# Shaping a minibinder for an Enterococcus thioredoxin family protein

The target is a thioredoxin family protein from Enterococcus faecalis, possibly a single domain of it. The binding site combines helical surface with neighboring loops.

Target sequence: MNTFTETNLDTALANTEQPKIIYFSKEGCPDCDKMNQFLTENETMLTYPVQKIELTKEKNQTKLIQLLSQHNIKTVPSFLLIKNQKRQKVELKKTKNSIQFLRLNQD

The starting binder is a helical miniprotein of 80 residues: MSAEEIYKRLMKKHRKGLKKEKGLKKLAKALRKLSLKEAEELLAYMIRLEAEGKGKGEFAYQAFYLLLHSVVKEKRKAAQ

Co-folded model of the target and the binder:
């Protein structure tokens, strides 16, 4: 079962043997509020486990900011796929019965 | 110095370095030199900028905000 959970960055990066989504969220962001509700309501349709990182709760902000820069993450909500030891920025797309995460061709 | 003046001065000085650890540490050090009151007023100013739609999609704004938020948290904890 693929779950939607909140965790910290170090934990999320340590457990990469299974493919998963890191979801960056910020409190006080209306789009994030909508996304949080959507993911909670549609947890059974997830195609990967989704781990939320609340940006303002991270203790090592320098490490977080460098990761966001590395993957050109300038806004929230945003998603990073970890699969086969690779990290790739992706976008969420809902189909009729599933939530998919599609690679971005961004450079 | 007003929050707006502090923001403009620090952002002008530090904007180009915010993708690198050294640059982030330099800005964090400058932010730590502010009093708690100054840091809180700066954070309130940035929240108003975001509400006006400014800084949206800009990495430098996001980096500055996150560092400032962290520094304010540290200063508040130290004041307890």
């Amino acid at each position: 079962m693929n779950t939607f959970t909140e965790t910290n960055l170090d934990t999320a990066l340590a457990n990469t043997e299974q493919p998963k989504i890191i979801y960056f969220s910020k409190e006080g962001c209306p789009d994030c509020d909508k996304m949080n509700q959507f993911l909670t309501e549609n947890e059974t349709m997830l195609t990967y486990p989704v781990q939320k990182i609340e940006l303002t709760k991270e203790k090592n902000q320098t490490k977080l900011i460098q990761l966001l820069s590395q993957h050109n993450i300038k806004t929230v909500p945003s998603f990073l796929l970890i699969k086969n030891q690779k990290r790739q920025k992706v976008e969420l797309k809902k189909t009729k019965n599933s939530i998919q995460f599609l690679r971005l061709n961004q450079d | 110095m007003s929050a707006e003046e502090i923001y403009k001065r620090l952002m002008k000085k530090h904007r180009k370095g915010l993708k690198k650890e050294k640059g982030l540490k330099k800005l964090a050090k400058a932010l730590r030199k502010l009093s708690l009151k100054e840091a809180e007023e700066l954070l309130a100013y940035m929240i108003r900028l975001e509400a006006e739609g400014k800084g949206k999609g800009e990495f430098a704004y996001q980096a500055f905000y996150l560092l400032l938020h962290s520094v304010v948290k540290e200063k508040r904890k130290a004041a307890q």

On the target, the site includes K26 through D31, the largely helical region from L55 to S69, and a loop from I73 to V76. The binder approaches mainly through helix 4, with additional contacts from helices 2 and 3. Every structure and change in binding described here is computed, and none is measured. Each design makes its substitutions in the best binder so far and is compared with it.

## 1. H14->Y

Does the H14->Y variant still hold onto the target as well as before? Yes, about as well, by prediction. Neither histidine nor tyrosine at this helix 1 position makes a lasting contact with the target, so the larger ring probably has nothing to engage. The starting binder remains the best design so far.

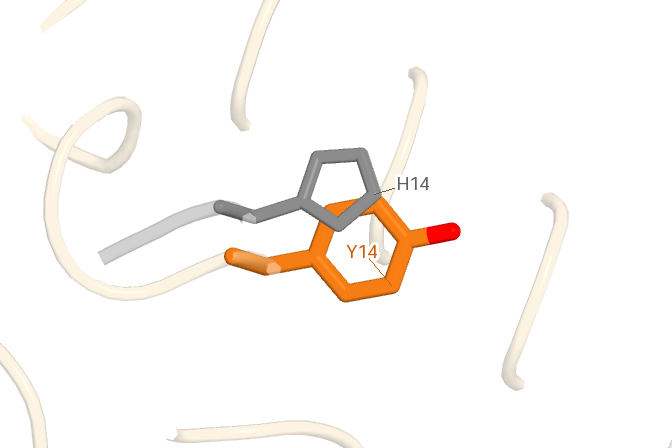
H14->Y has no target residue near enough to draw; close-ups show the old side chain in gray, the new one in orange and any target residues in blue. Only one of the repeated predictions is pictured each time, with dashes for its possible hydrogen bonds; some don't hold up in repeat predictions, and the text doesn't count them.

## 2. L24->N + K73->E

Does L24->N + K73->E raise, lower or preserve binding? It is predicted to roughly preserve it. In helix 2, asparagine rests against target T62 and I65 just as leucine does. In helix 4, the binder's K73 only grazes target T56 and K57, and glutamate grazes T56 alone. Keeping the helix 2 contacts while reversing a peripheral charge may explain the tolerance, though opposing effects could also cancel. Neither substitution is kept.

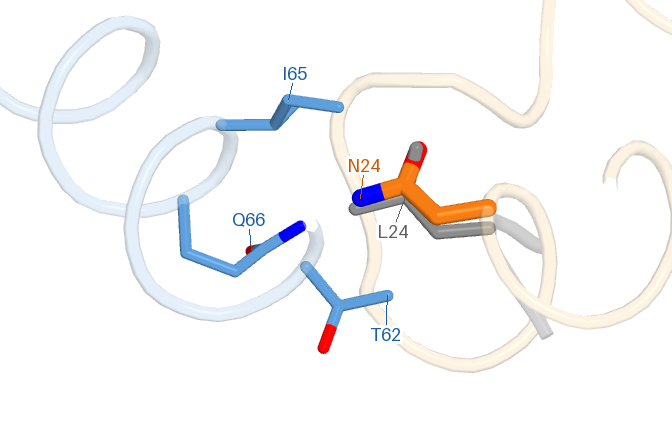
L24->N is shown with target T62, I65 and Q66.

## 3. L67->F

Would L67->F make this binder worse or better at binding the target? Worse, the prediction says. Leucine in helix 4 sits against target I65, while phenylalanine reaches Q61 and T62 as well. Touching more of the target need not mean fitting it better: the rigid ring may crowd a space that suits leucine. L67 stays.

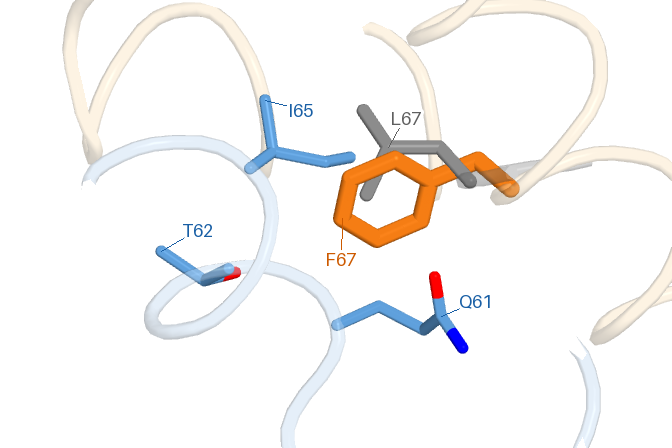
L67->F is shown with target Q61, T62 and I65.

## 4. K20->E

How does K20->E change affinity for the target? It probably leaves the predicted affinity unchanged. This loop residue has no persistent partner on the target with either charge, so the reversal has no salt bridge to make or break. The binder keeps K20.

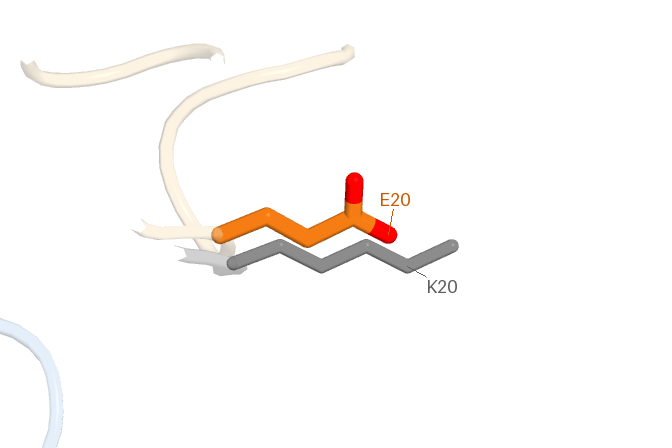
K20->E is shown with no target residue in drawing range.

## 5. L24->E + Q62->N

Is L24->E + Q62->N expected to increase affinity? No, a large decrease is expected, and the binder no longer finds a reliable placement on the target. Before the change, L24 lies against target T62 and I65, while Q62 in helix 4 hydrogen-bonds to the backbone of target I73 and leans on K74.

Asparagine is one carbon shorter than glutamine and may not reach that backbone. Glutamate, unlike the neutral asparagine in design 2, also brings a charge beside the nonpolar target I65. Either could be responsible, and both are discarded.

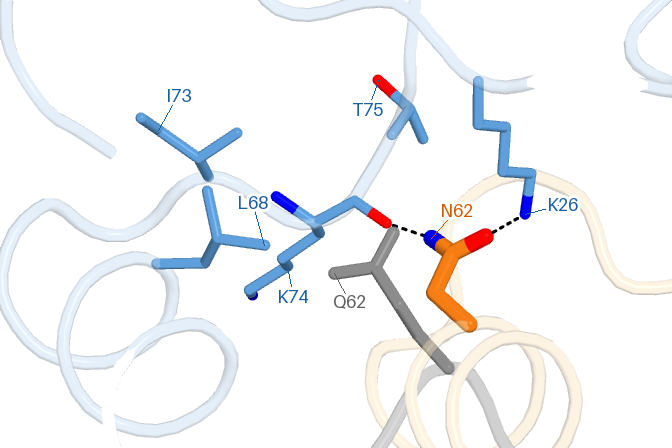
Q62->N is shown with target K26, L68, I73, K74 and T75.

## 6. E50->M

Does E50->M hurt or help binding? It helps, according to the prediction. Glutamate in helix 3 forms a salt bridge with target K26, whereas methionine has no stable contact with the target. The contacts do not explain the gain, although exposed salt bridges often contribute little because water competes for both charges. This becomes the best design so far, carrying M50.

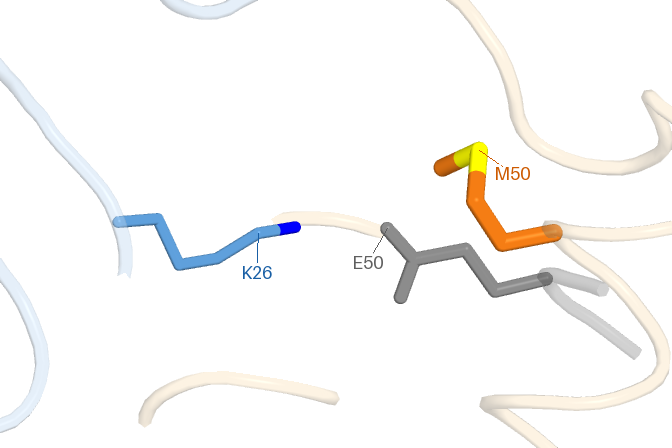
E50->M is shown with target K26.

## 7. L24->I

With L24->I, does the binder hold onto the target as well as before? Yes, and in the model even better. Both side chains meet target T62 and I65 from helix 2. Isoleucine is the same size as leucine but branches nearer the backbone, so it may fit this patch more snugly. Since asparagine is tolerated in design 2, shape may matter more here than hydrophobicity alone. I24 joins M50 in the best design so far.

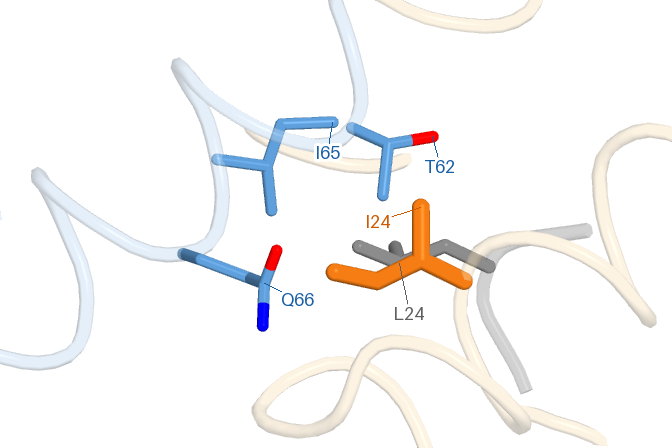
L24->I is shown with target T62, I65 and Q66.

## 8. L18->F

Does L18->F raise, lower or preserve binding? It lowers the predicted binding. Leucine in helix 1 only brushes target I65, and phenylalanine does no more. Next door, however, the binder's K19 loses its contact with target S69. The bulkier ring may displace that loop while adding nothing useful of its own. L18 stays.

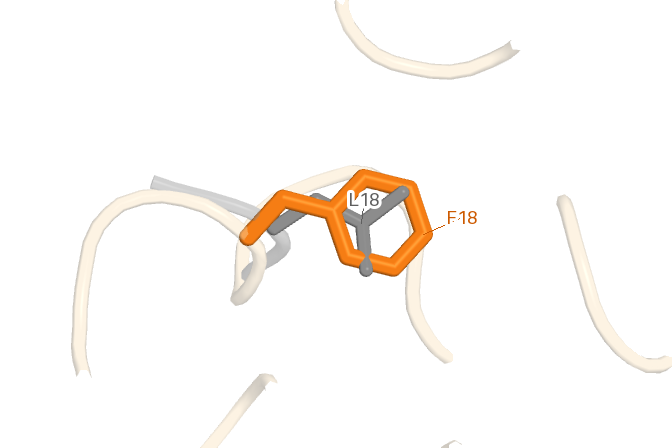
L18->F is shown with no target residue close enough to appear.

## 9. E21->Y + L66->H

Would E21->Y + L66->H make the binder worse or better? Much worse in the prediction, which yields no trustworthy bound arrangement. Beforehand, E21 in helix 2 rests on target T62, and L66 in helix 4 nestles against target L55 and I65. A polar histidine ring seems a poor partner for those aliphatic side chains, but this pair cannot separate its effect from the tyrosine's. Neither is carried forward.

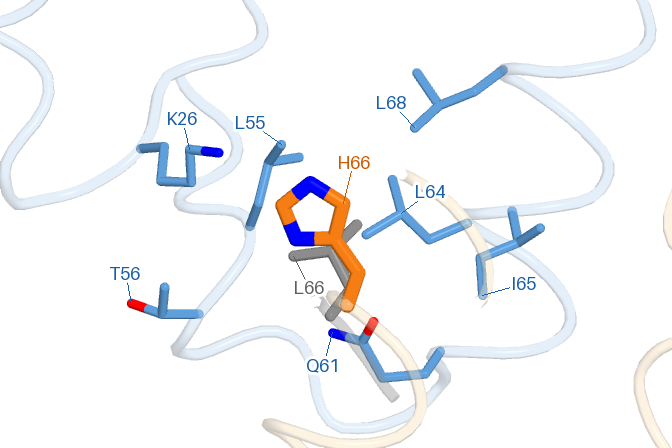
L66->H is shown amid target residues including L55, L64, I65 and L68.

## 10. F59->N

How does F59->N change affinity? It probably lowers it, and the predicted drop is large. From helix 4, phenylalanine covers target I65, L68 and S69. Asparagine leaves that patch, instead hydrogen-bonding to target N72 and touching K74, and the binder's K19 loses target S69. The new hydrogen bond apparently cannot repay the loss of a broad nonpolar contact. F59 stays.

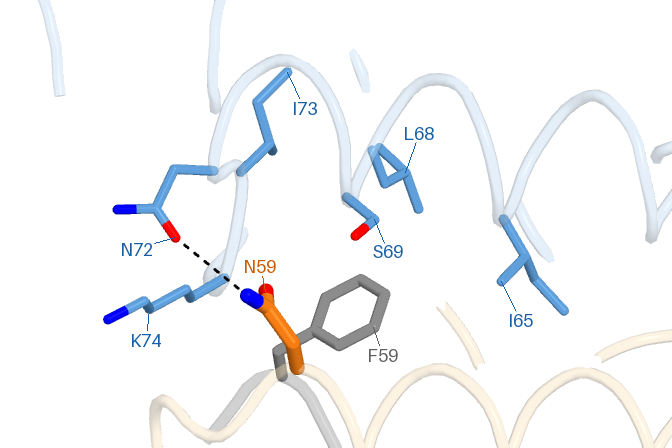
F59->N is shown with target I65, L68, S69, N72, I73 and K74.

## 11. S70->A

Is S70->A expected to increase affinity? No, little change is expected. In this comparison, serine and alanine both make only glancing contact from helix 4 with target Q61, which suggests the hydroxyl contributes little. With nothing gained, S70 is retained.

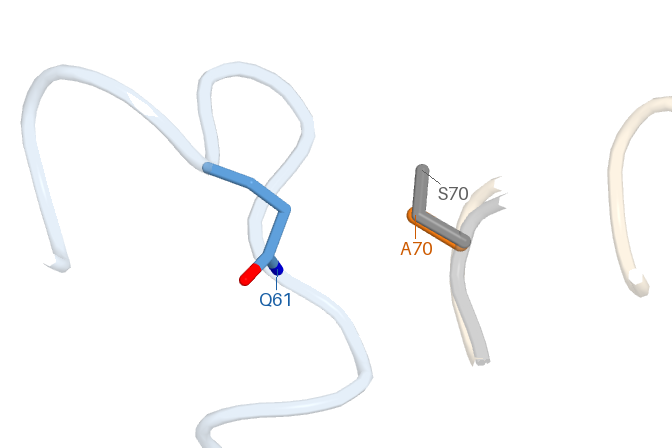
S70->A is shown with target Q61.

## 12. H69->K

Does H69->K hurt or help binding? It is predicted to hurt badly. Lysine still reaches target T56 from helix 4, as histidine does, while the binder's L66 loses contact with target I65. These changes alone do not clearly account for so large a drop. A compact ring may seat against the target in a way that a long, flexible, charged chain cannot. H69 stays.

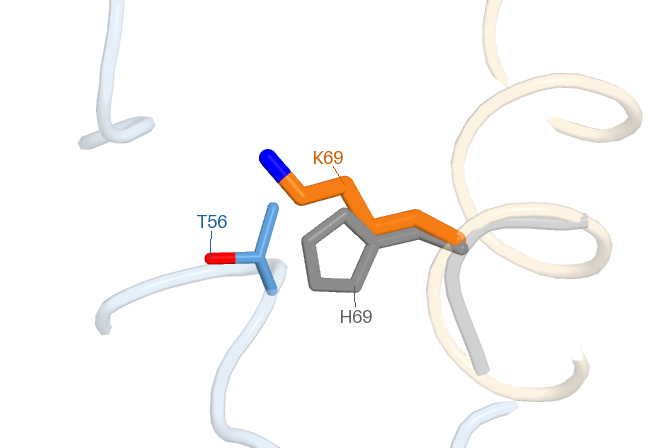
H69->K is shown with target T56.

## 13. M50->E + E58->D

Does the M50->E + E58->D variant hold on as well as before? Yes, and it is predicted to hold on better. Returning glutamate to position 50 restores the salt bridge with target K26. In the loop before helix 4, aspartate skims target K74 much as glutamate does.

Other contacts shift too. The binder's K56 gains a salt bridge with target D31, its Q62 settles against target T75, and its Y65 hydrogen-bonds to the backbone of target E27, while its L66 loses target I65. The binder may be seating itself more favorably against the target's loops. Neither substitution can take sole credit, especially as removing E50 is favorable in design 6. The best design so far now carries I24 and D58, with E50 restored.

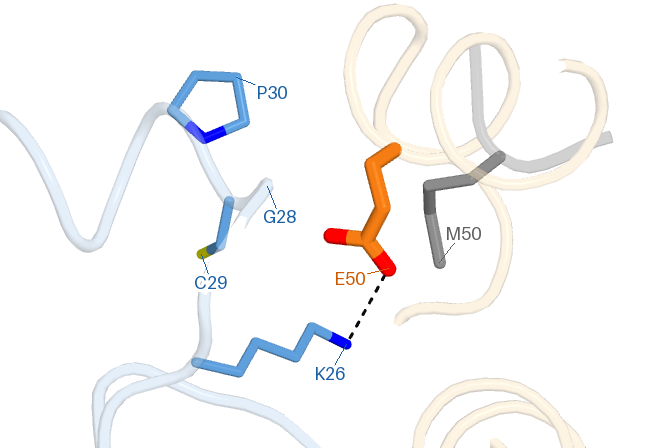
M50->E is shown with target K26, G28, C29 and P30.

## 14. G57->L

Does G57->L raise, lower or preserve binding? The model says it lowers it. Glycine and leucine in this loop both lie at the fringe of target K74 and T75. The binder's L66 regains target I65, but its Q62 loses target T75 and its S70 loses target Q61. Glycine permits backbone shapes that leucine disfavors, so the loop may be altering how helix 4 sits. G57 stays.

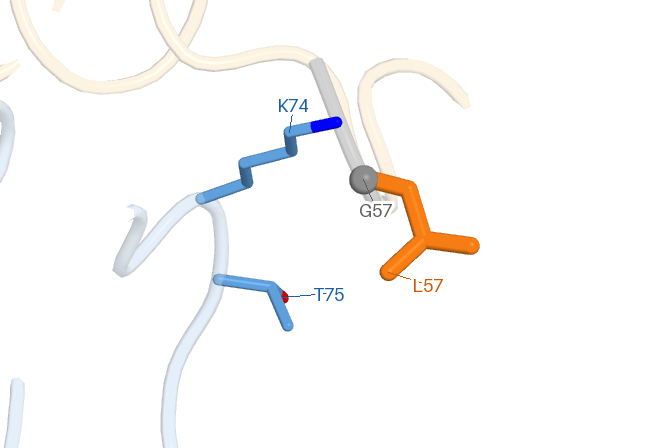
G57->L is shown with target K74 and T75.

## 15. E21->Y + I24->L

Would E21->Y + I24->L make the binder worse or better? Worse, as modelled. In helix 2, tyrosine keeps glutamate's contact with target T62 and adds Q66, while leucine keeps isoleucine's contacts with target T62 and I65. The binder's L66 regains target I65, but its K19 loses target S69 and its K73 loses a hydrogen bond to the backbone of target T56.

The decline agrees with the preference for isoleucine in design 7, though tyrosine may contribute. Because this binder still docks with Y21, L66->H becomes the likelier cause of the failure in design 9. E21 and I24 stay.

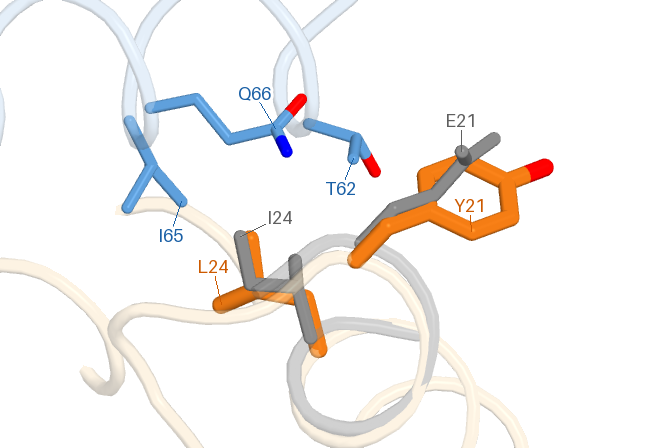
E21->Y + I24->L is shown with target T62, I65 and Q66.

## 16. H69->L + S70->T

How does H69->L + S70->T change affinity? The predicted affinity falls steeply. In the best design so far, H69 rests on target T56 and hydrogen-bonds to target E27. Leucine keeps the former contact but cannot make that bond. Its helix 4 neighbor touches target Q61 as either serine or threonine. The binder's Y65 also loses its bond to the target E27 backbone, and its Q62 loses target T75.

Taken with design 12, this suggests histidine's combination of ring shape and polarity matters, although the bulk of threonine may share the blame. Both substitutions are dropped.

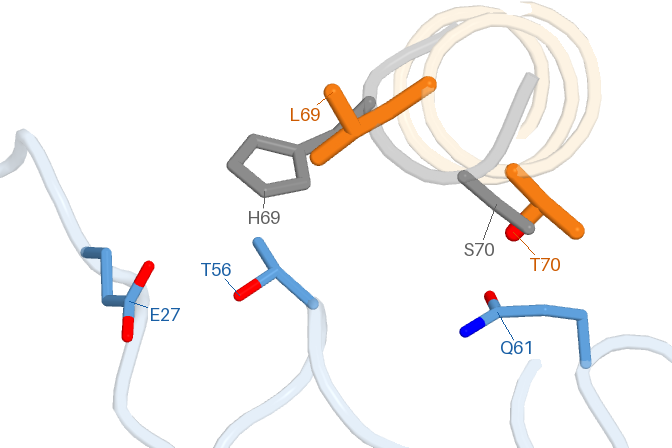
H69->L + S70->T is shown with target E27, T56 and Q61.

## 17. Q62->E + L67->A

Is Q62->E + L67->A expected to increase affinity? No, a large decrease is expected, with no dependable model of the complex. Before the change, the binder's Q62 hydrogen-bonds to the target I73 backbone and lies against T75, while its L67 covers target I65. Glutamate lacks the amide group that can donate a hydrogen bond to a backbone carbonyl, and alanine removes most of leucine's nonpolar surface. Either loss in helix 4 could be decisive, and neither substitution is kept.

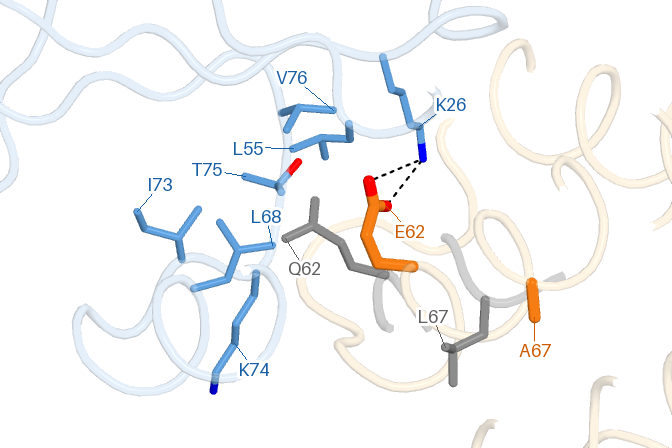
Q62->E + L67->A is shown with target residues including L55, L68, I73, K74 and T75.

## The best design overall

Design 13 is the best overall, with a confidently modelled interface and far better predicted binding than the start. It differs from the starting binder only by L24->I + E58->D.

Final sequence: MSAEEIYKRLMKKHRKGLKKEKGIKKLAKALRKLSLKEAEELLAYMIRLEAEGKGKGDFAYQAFYLLLHSVVKEKRKAAQ

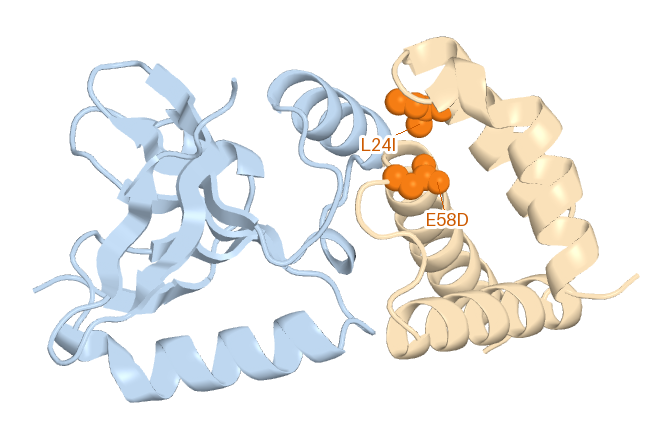
The final complex shows the target in pale blue, the binder in pale orange and the side chains that differ from the start as orange spheres.

## What this target wants from a binder

The predictions favor well-fitted nonpolar side chains around target I65, L55 and L68. On the binder, that means a broad ring at F59, isoleucine over leucine at 24 and leucine over phenylalanine at 67, with A63 alongside. Leucine also looks preferable at 66, against target L55, though that evidence comes from a paired substitution.

Around this patch, the predictions favor precise polar contacts. The binder's H69 meets target E27 and T56, and its Q62 bonds to the target I73 backbone. Both designs that replace Q62 fare very poorly, although each carries a second substitution. The binder's Y65 and K73 add backbone hydrogen bonds, and its E50 and K56 pair with target K26 and D31. E50 is favored together with D58, without being shown to help alone.

Binder positions 14 and 20 tolerate the substitutions tried, as does 70 with alanine. The predictions argue against extra bulk at 18, 57 or 67, against lysine at 69, and against trading the ring of F59 for a small polar side chain. They favor a close fit over simply reaching more of the target.